Biochemist: How does a binder cover greasy helices and exposed backbone when charged side chains ring the site? That is the problem posed by this HxlR family transcriptional regulator from Actinomycetes.

The target sequence is: MSPVLPLPVTLADRASCAATDILRRVGEKWSVLILALLADRAYGFNELDRTVHGLSRRILTRTLRALESDGLVSRRETPERVEYALTDLGRSLLPLIIAIGEWAVEHASEISAAR

The starting minibinder, of 94 residues, is: HSEEETESILEEYIDFQFGMTMAAWMLLKKVMNGESSEAVKEAVKALASLWAEMTEEVYDYLAENDPELAEAFAEFLEEEEEEEEEEEEEEEEQ

Predicted complex (target, then binder):
């Protein structure tokens, strides 16, 4: 894609794409499940892998990297292991995720009928 | 084995994926309300198991009835037949 034709493709447009990526996380089941685990406490990679047993390690790694790149999760070292934890930004997103879920549950019959 | 059956199976899988996302949202609410660490882990394990079972059932159906689509389905899930085990996170854990 040409970066600049008559339409401005700027850093602002790229920041809008980054915001779109964060919104995508809200709809991704693995991202949300990992956030739910991390809302409880920090986890090591092997702990996460055992907990989300049906997810391949490659996909788990990719999901964690995406959440870290979005600023929602941090990776840190302790004397015992590498841990993943919510950042302040990630924790601030959780009430919004819940609100969307609550809205969907409240309107579930209308949503099912539209299908 | 018709095109309509395959479309129906894939639609059911997509519906299942949305159901999983809603379940994930509801679990997040329970965590924020103080649900126990053990109950949270068990719920996540149960959801992951259900996803794996449904995904395998869909893949098995496609592999038997439309192998090209089965391969595309696997690529859509962004899974590879081989696992990459070489990254630092696995080597740094106790």

Structural biologist: The structures here are computer models, and every binding effect is predicted from them, not measured. Each round changes the reference, meaning the best design so far.

Biochemist: Binder E90, in helix 4, has no steady target contact. Is E90H predicted to make a stronger or weaker binder?

Structural biologist: Neither; predicted binding is comparable. Histidine finds no lasting partner either, which probably explains it. The starting design remains the reference.

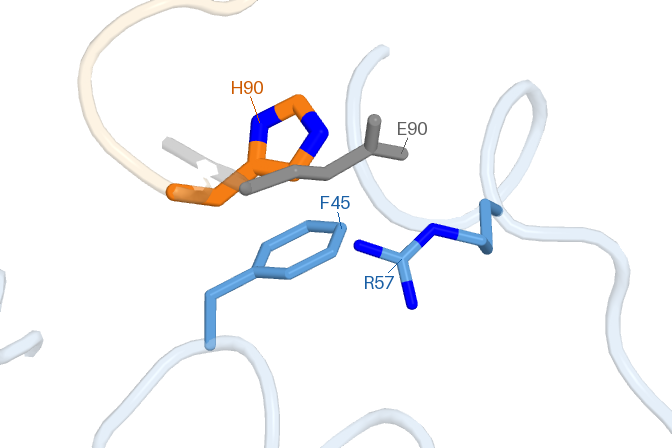
Binder E90H near target F45 and R57, with the old side chain gray, the new one orange and target residues blue. Only one of the repeated predictions is pictured each time, with dashes for its possible hydrogen bonds; the discussion ignores those that don't recur across predictions.

Biochemist: Tell me if A24F with W51Y compromises modelled binding. In helix 1, A24 rests on target V32 and L33; in helix 2, W51 meets target K29 and W30.

Structural biologist: Yes, predicted binding is compromised, so both are dropped. The variant cannot be placed reliably. Phenylalanine may overfill alanine's space, but either swap could be responsible.

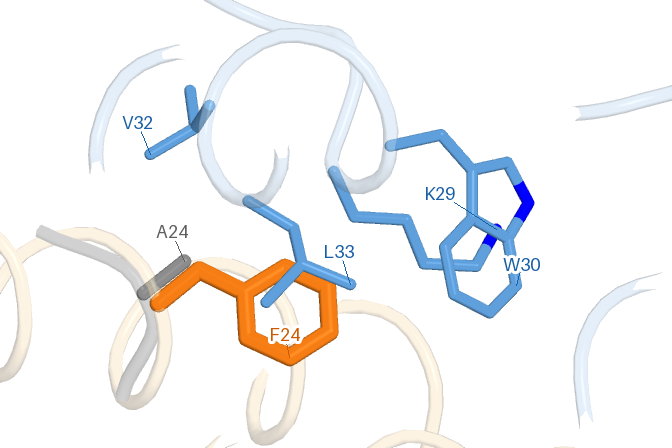
Binder A24F with target K29, W30, V32 and L33.

Biochemist: Is T21Q with V40T expected to gain or lose affinity? T21, in helix 1, hydrogen-bonds to target G27's backbone; V40, in helix 2, grazes target A36 and L37.

Structural biologist: Predicted to gain, and this becomes the reference. Q21 bonds to the backbone of target V26 and K29, and T40 settles against target L37, though binder M22 and W25 lose some packing. Glutamine's longer reach plausibly helps, but the swaps aren't separated.

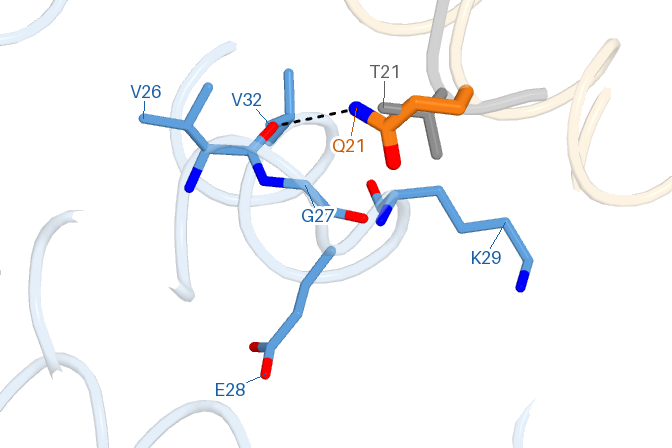
Binder T21Q with target V26, G27, E28, K29 and V32.

Biochemist: How would you categorise M32N with E81K? M32, in helix 1, lies against target L94 and I98; loop residue E81 brushes target R58.

Structural biologist: Affinity-neutral in the model, so neither is kept. N32 retains target I98, and K81 skims target I59. The binder shifts, gaining contact with target A36 but losing some with K29 and W30, changes that may offset each other.

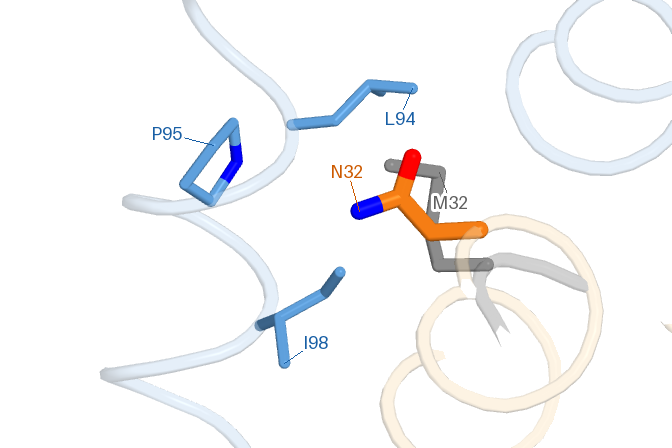
Binder M32N with target L94, P95 and I98.

Biochemist: Is replacing that same methionine through M32R deleterious?

Structural biologist: No, it is predicted to be neutral, and the reference stands. R32 lies against target P95 and I98. Its long carbon stem may substitute for methionine, though asparagine also kept I98, suggesting a tolerant position.

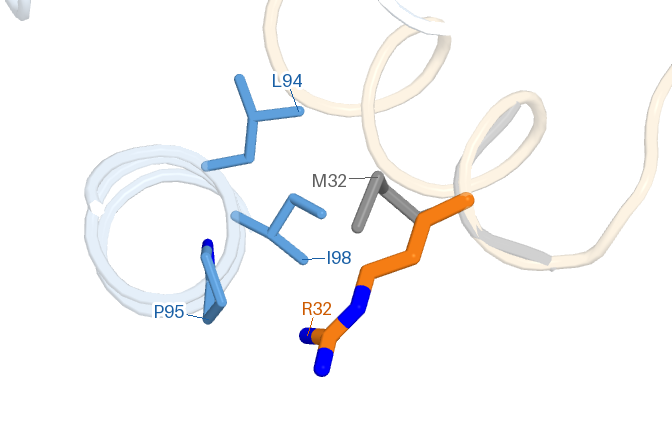
Binder M32R with target L94, P95 and I98.

Biochemist: Is the variant with K41H and K45R, both in helix 2, predicted to bind more strongly or weakly? K41 forms a salt bridge with target E47, close to the like-charged target R41; K45 rests on target T51.

Structural biologist: More weakly, by prediction, so the lysines stay. H41 hydrogen-bonds to target Y43 and T51, but the salt bridge goes, and R45 hardly reaches target T51 and H53. Hydrogen bonds to target K29 also vanish. The new bonds apparently don't repay those losses.

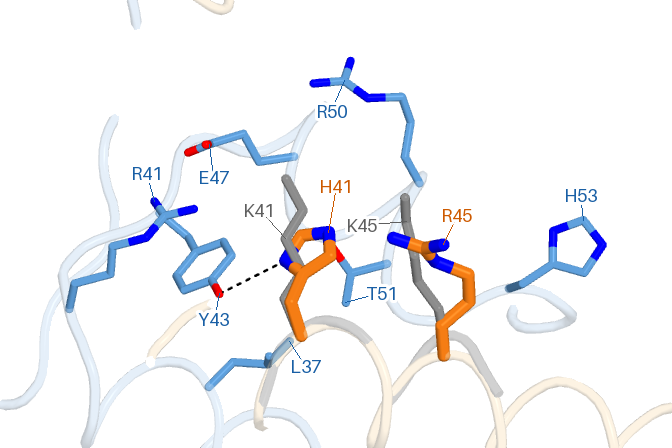
Binder K41H and K45R with target R41, Y43, E47, T51 and H53.

Biochemist: Does L27W with K41H compromise computed binding? L27, in helix 1, only grazes target L33, and K41 has that bridge to target E47.

Structural biologist: Yes, predicted binding suffers badly, and the pair is discarded. No dependable bound arrangement emerges, so contacts can't explain it. Tryptophan may crowd the interface, while histidine gives up lysine's reliable charge.

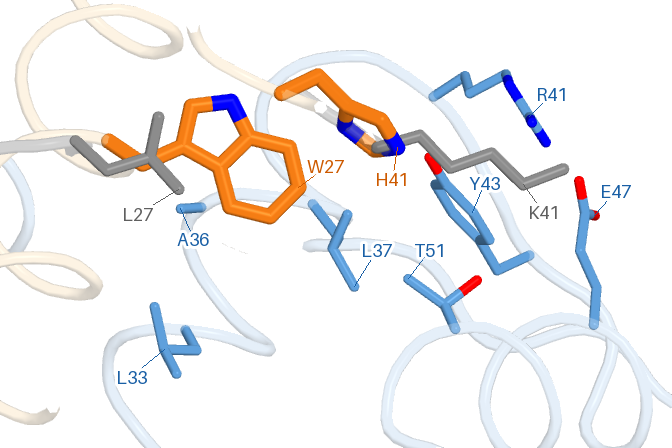
Binder L27W and K41H laid onto the earlier design's pose, with target L33, A36, R41 and E47.

Biochemist: Assess A52E for an expected gain or loss of affinity. A52, in helix 2, just reaches target G54.

Structural biologist: Likely neither; predicted affinity holds, and the reference is unchanged. E52 sits against G54, but the binder moves and loses hydrogen bonds to target V26 and K29, perhaps cancelling any benefit.

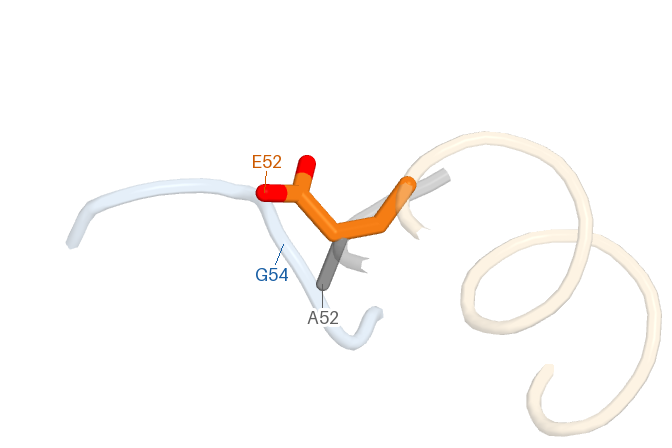
Binder A52E with target G54.

Biochemist: Categorise E81G, at the loop glutamate that brushes target R58: enhancing, reducing or neutral?

Structural biologist: Affinity-enhancing in the prediction, and it joins the reference. G81 has no steady partner, so contacts don't explain the gain. Lysine here, alongside M32N, also removed the negative charge without helping, so glycine's backbone freedom may be what matters.

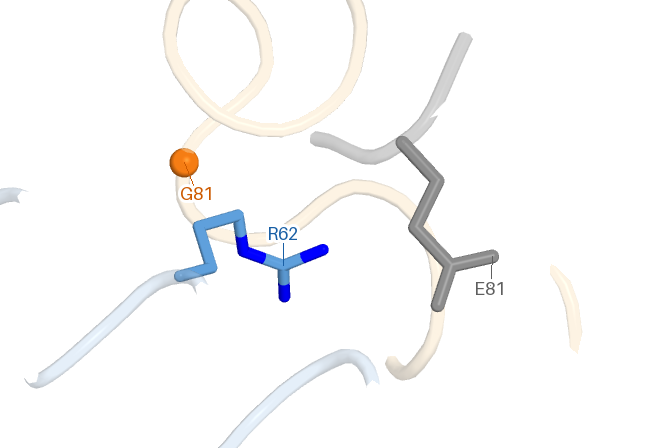
Binder E81G near target R62, with the old binder laid onto the new pose.

Biochemist: Is Q21N with W51M deleterious? Q21 bonds to the backbone of target V26 and K29; W51 covers target K29, W30 and G54.

Structural biologist: Yes, severely so in the model; neither is kept. N21 loses those bonds and merely brushes target K29, while M51 retains target K29 and W30. The binder shifts, gaining a salt bridge to target R58 but losing W25's bond to target V26. Asparagine is probably too short, though losing the ring at 51 may contribute.

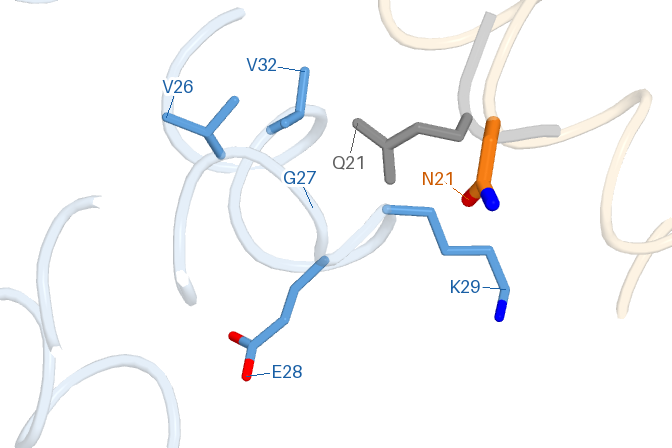
Binder Q21N with target V26, G27, E28, K29 and V32.

Biochemist: The binder's loop residue E80 lightly touches target R62. Is it predicted to be stronger or weaker with E80Q?

Structural biologist: Weaker, as computed, so glutamate stays. Q80 grazes target E28, and the binder shifts, gaining packing on target A39 but shedding some on K29, L37 and D40. The charge may have helped orient the loop toward the target's arginines.

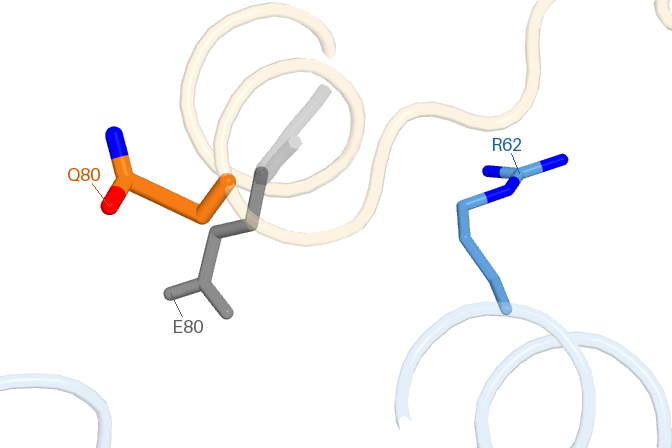
Binder E80Q with target R62.

Biochemist: Tell me if E78D with E84R compromises modelled binding. Loop residue E78 forms a salt bridge with target R58; E84, in helix 4, has no steady partner.

Structural biologist: No, predicted binding is intact, and the reference stands. D78 trades the bridge for a backbone hydrogen bond with target R62, possibly an even exchange. R84 remains unengaged.

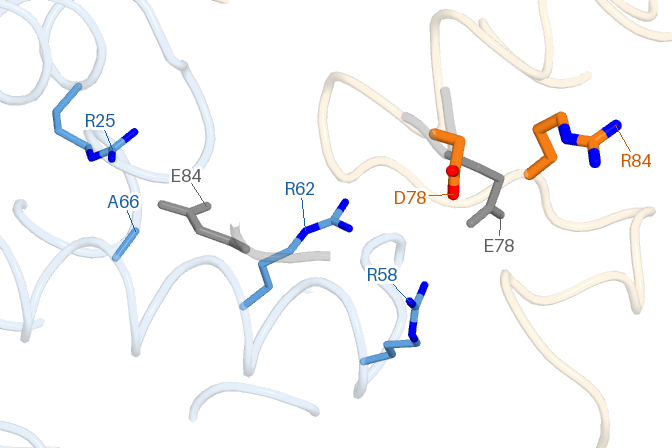
Binder E78D and E84R with target R25, R58, R62 and A66.

Biochemist: Is E87K predicted to gain or lose affinity? E87, in helix 4, skims target R65.

Structural biologist: Likely neither; affinity is expected to hold, and the swap isn't kept. K87 makes no lasting contact, suggesting the original touch mattered little.

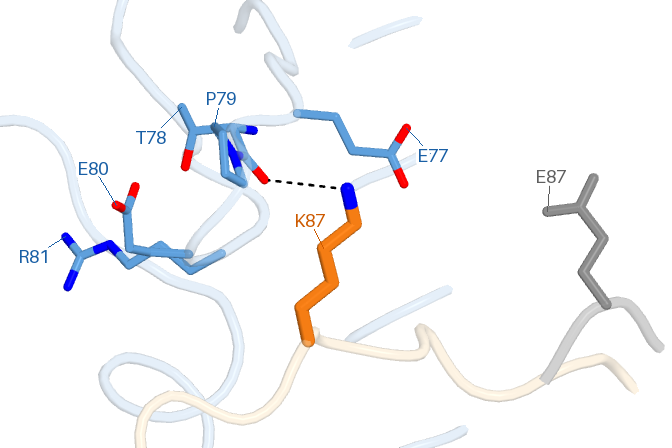
Binder E87K with target E77 through R81, the old binder laid onto the new pose.

Biochemist: How would you categorise Q21W? Besides its backbone bonds, Q21 leans on target G27 and K29.

Structural biologist: Affinity-enhancing by prediction, making it the new reference. W21 keeps the bond to target V26 and spreads over G27, E28, K29, V32 and G101. Binder W25 moves its hydrogen bond from target V26 to the backbone of I97. Tryptophan probably suits this spot because it combines a hydrogen-bond donor with a broad ring that can lie close against glycines.

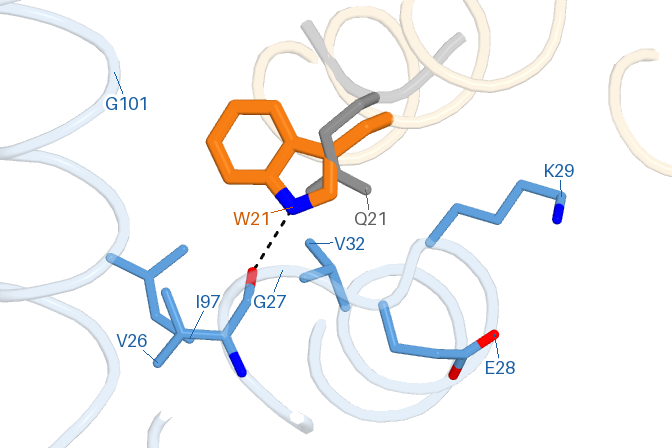
Binder Q21W with target V26, G27, K29, V32, I97 and G101.

Biochemist: Is M20F with V44A deleterious? M20, in helix 1, contacts target K29 and W30; V44, in helix 2, contacts target L33, L37 and T51.

Structural biologist: No; it is predicted to be advantageous, and both enter the reference. F20 adds target L33 to methionine's contacts, while A44 keeps only target L37. The ring may take over L33 as the smaller alanine withdraws, but neither swap can be credited alone.

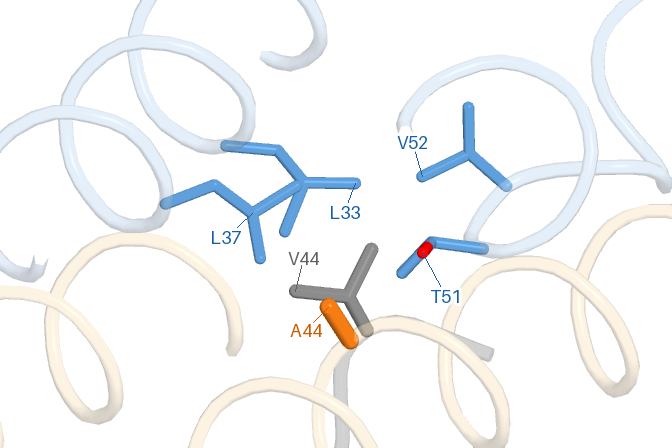
Binder V44A with target L33, L37, T51 and V52.

Biochemist: Is the binder expected to be stronger or weaker with A24S and E89A? A24 still rests on target V32 and L33; E89, in helix 4, has no regular contact.

Structural biologist: Neither; modelled binding is comparable, so the reference holds. S24 keeps both contacts and A89 stays free. Serine is presumably small enough to fit.

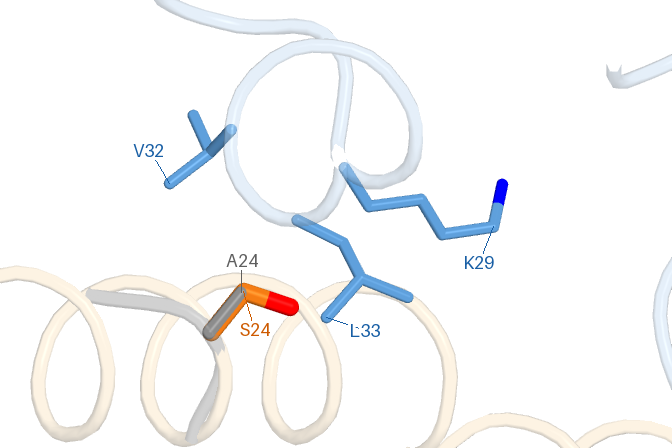
Binder A24S with target K29, V32 and L33.

Biochemist: Does L27I with E85A compromise computed binding? L27 now sits against target A36, while E85, in helix 4, lacks a steady partner.

Structural biologist: No, binding is predicted to be intact, though neither is adopted. I27 only brushes target L33 and A36, and A85 stays unengaged. Binder L47 gains packing on target L33, which may compensate.

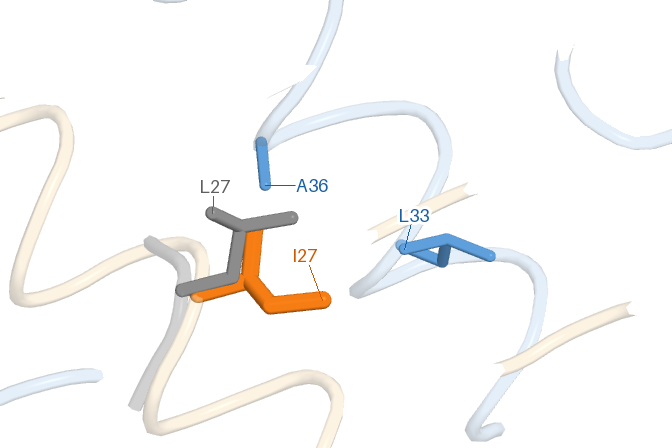
Binder L27I with target L33 and A36.

Biochemist: Assess E86Y, where the helix 4 glutamate grazes target R65. Gain or loss?

Structural biologist: Likely neither; computed affinity holds, as does the reference. Y86 only skims target R58 and T61, probably burying too little of its ring to matter.

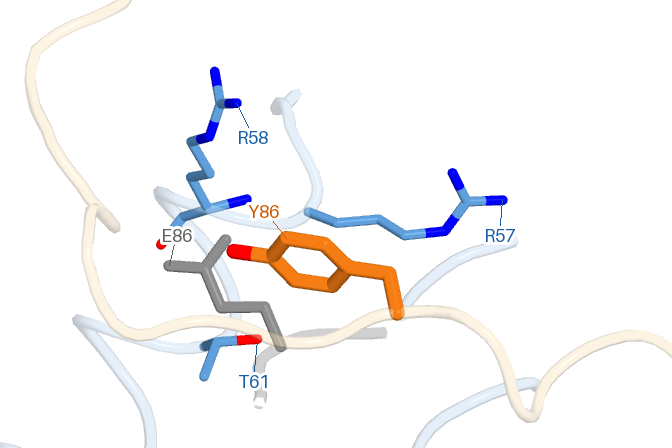
Binder E86Y with target R57, R58 and T61, the old binder laid onto the new pose.

Biochemist: Categorise W25M. In helix 1, W25 bonds to the backbone of target I97 and I98 and covers them along with G101, E102 and V105.

Structural biologist: Affinity-neutral in the model, so tryptophan stays. M25 loses the hydrogen bonds but still covers target I97, I98 and G101. Binder W21, M22 and M32 pick up nearby contacts, perhaps making up the difference.

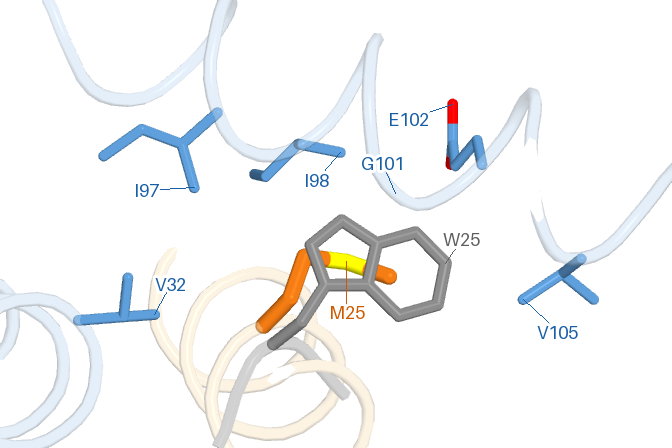
Binder W25M with target I97, I98, G101, E102 and V105.

Biochemist: Which design comes out best overall?

Structural biologist: The one carrying M20F, T21W, V40T, V44A and E81G. It is predicted to bind far better than the start, with a confidently modelled interface.

Its sequence is: HSEEETESILEEYIDFQFGFWMAAWMLLKKVMNGESSEATKEAAKALASLWAEMTEEVYDYLAENDPELAEAFAEFLEEEGEEEEEEEEEEEEQ

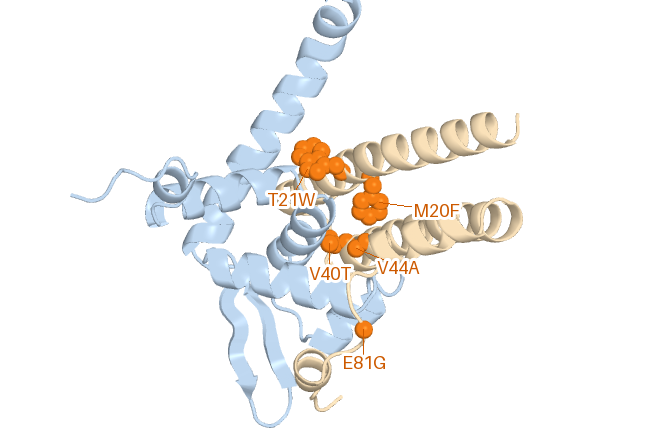
The final complex, with the target pale blue, the binder pale orange and side chains that differ from the start as orange spheres.

Biochemist: So what does this target want from a binder?

Structural biologist: The predictions favor a hydrophobic face on helix 1 that also reaches the target's backbone. Binder position 21 does best with tryptophan, bonding to target V26 while covering G27 and G101. Beside it, F20 meets target W30 and L33, a small residue at 24 fits against target V32 and L33, and W25 and L28 cover target I97 and I98. Methionine can serve at 25, and 32 tolerates polar replacements.

On helix 2, the favored design has T40 and a small A44, each introduced with another swap, and keeps W51 against target W30. Around the edge, binder K29 and K41 pair with target E102 and E47. In the binder's loop, the predictions favor glutamate at 80 and glycine at 81.

They disfavor neutralising binder E80. They also caution against bulky rings at 24 or 27, asparagine at 21, and replacing W51 or the lysines at 41 and 45, though those warnings all come from paired swaps. The swaps tried in helix 4 bring no predicted gain.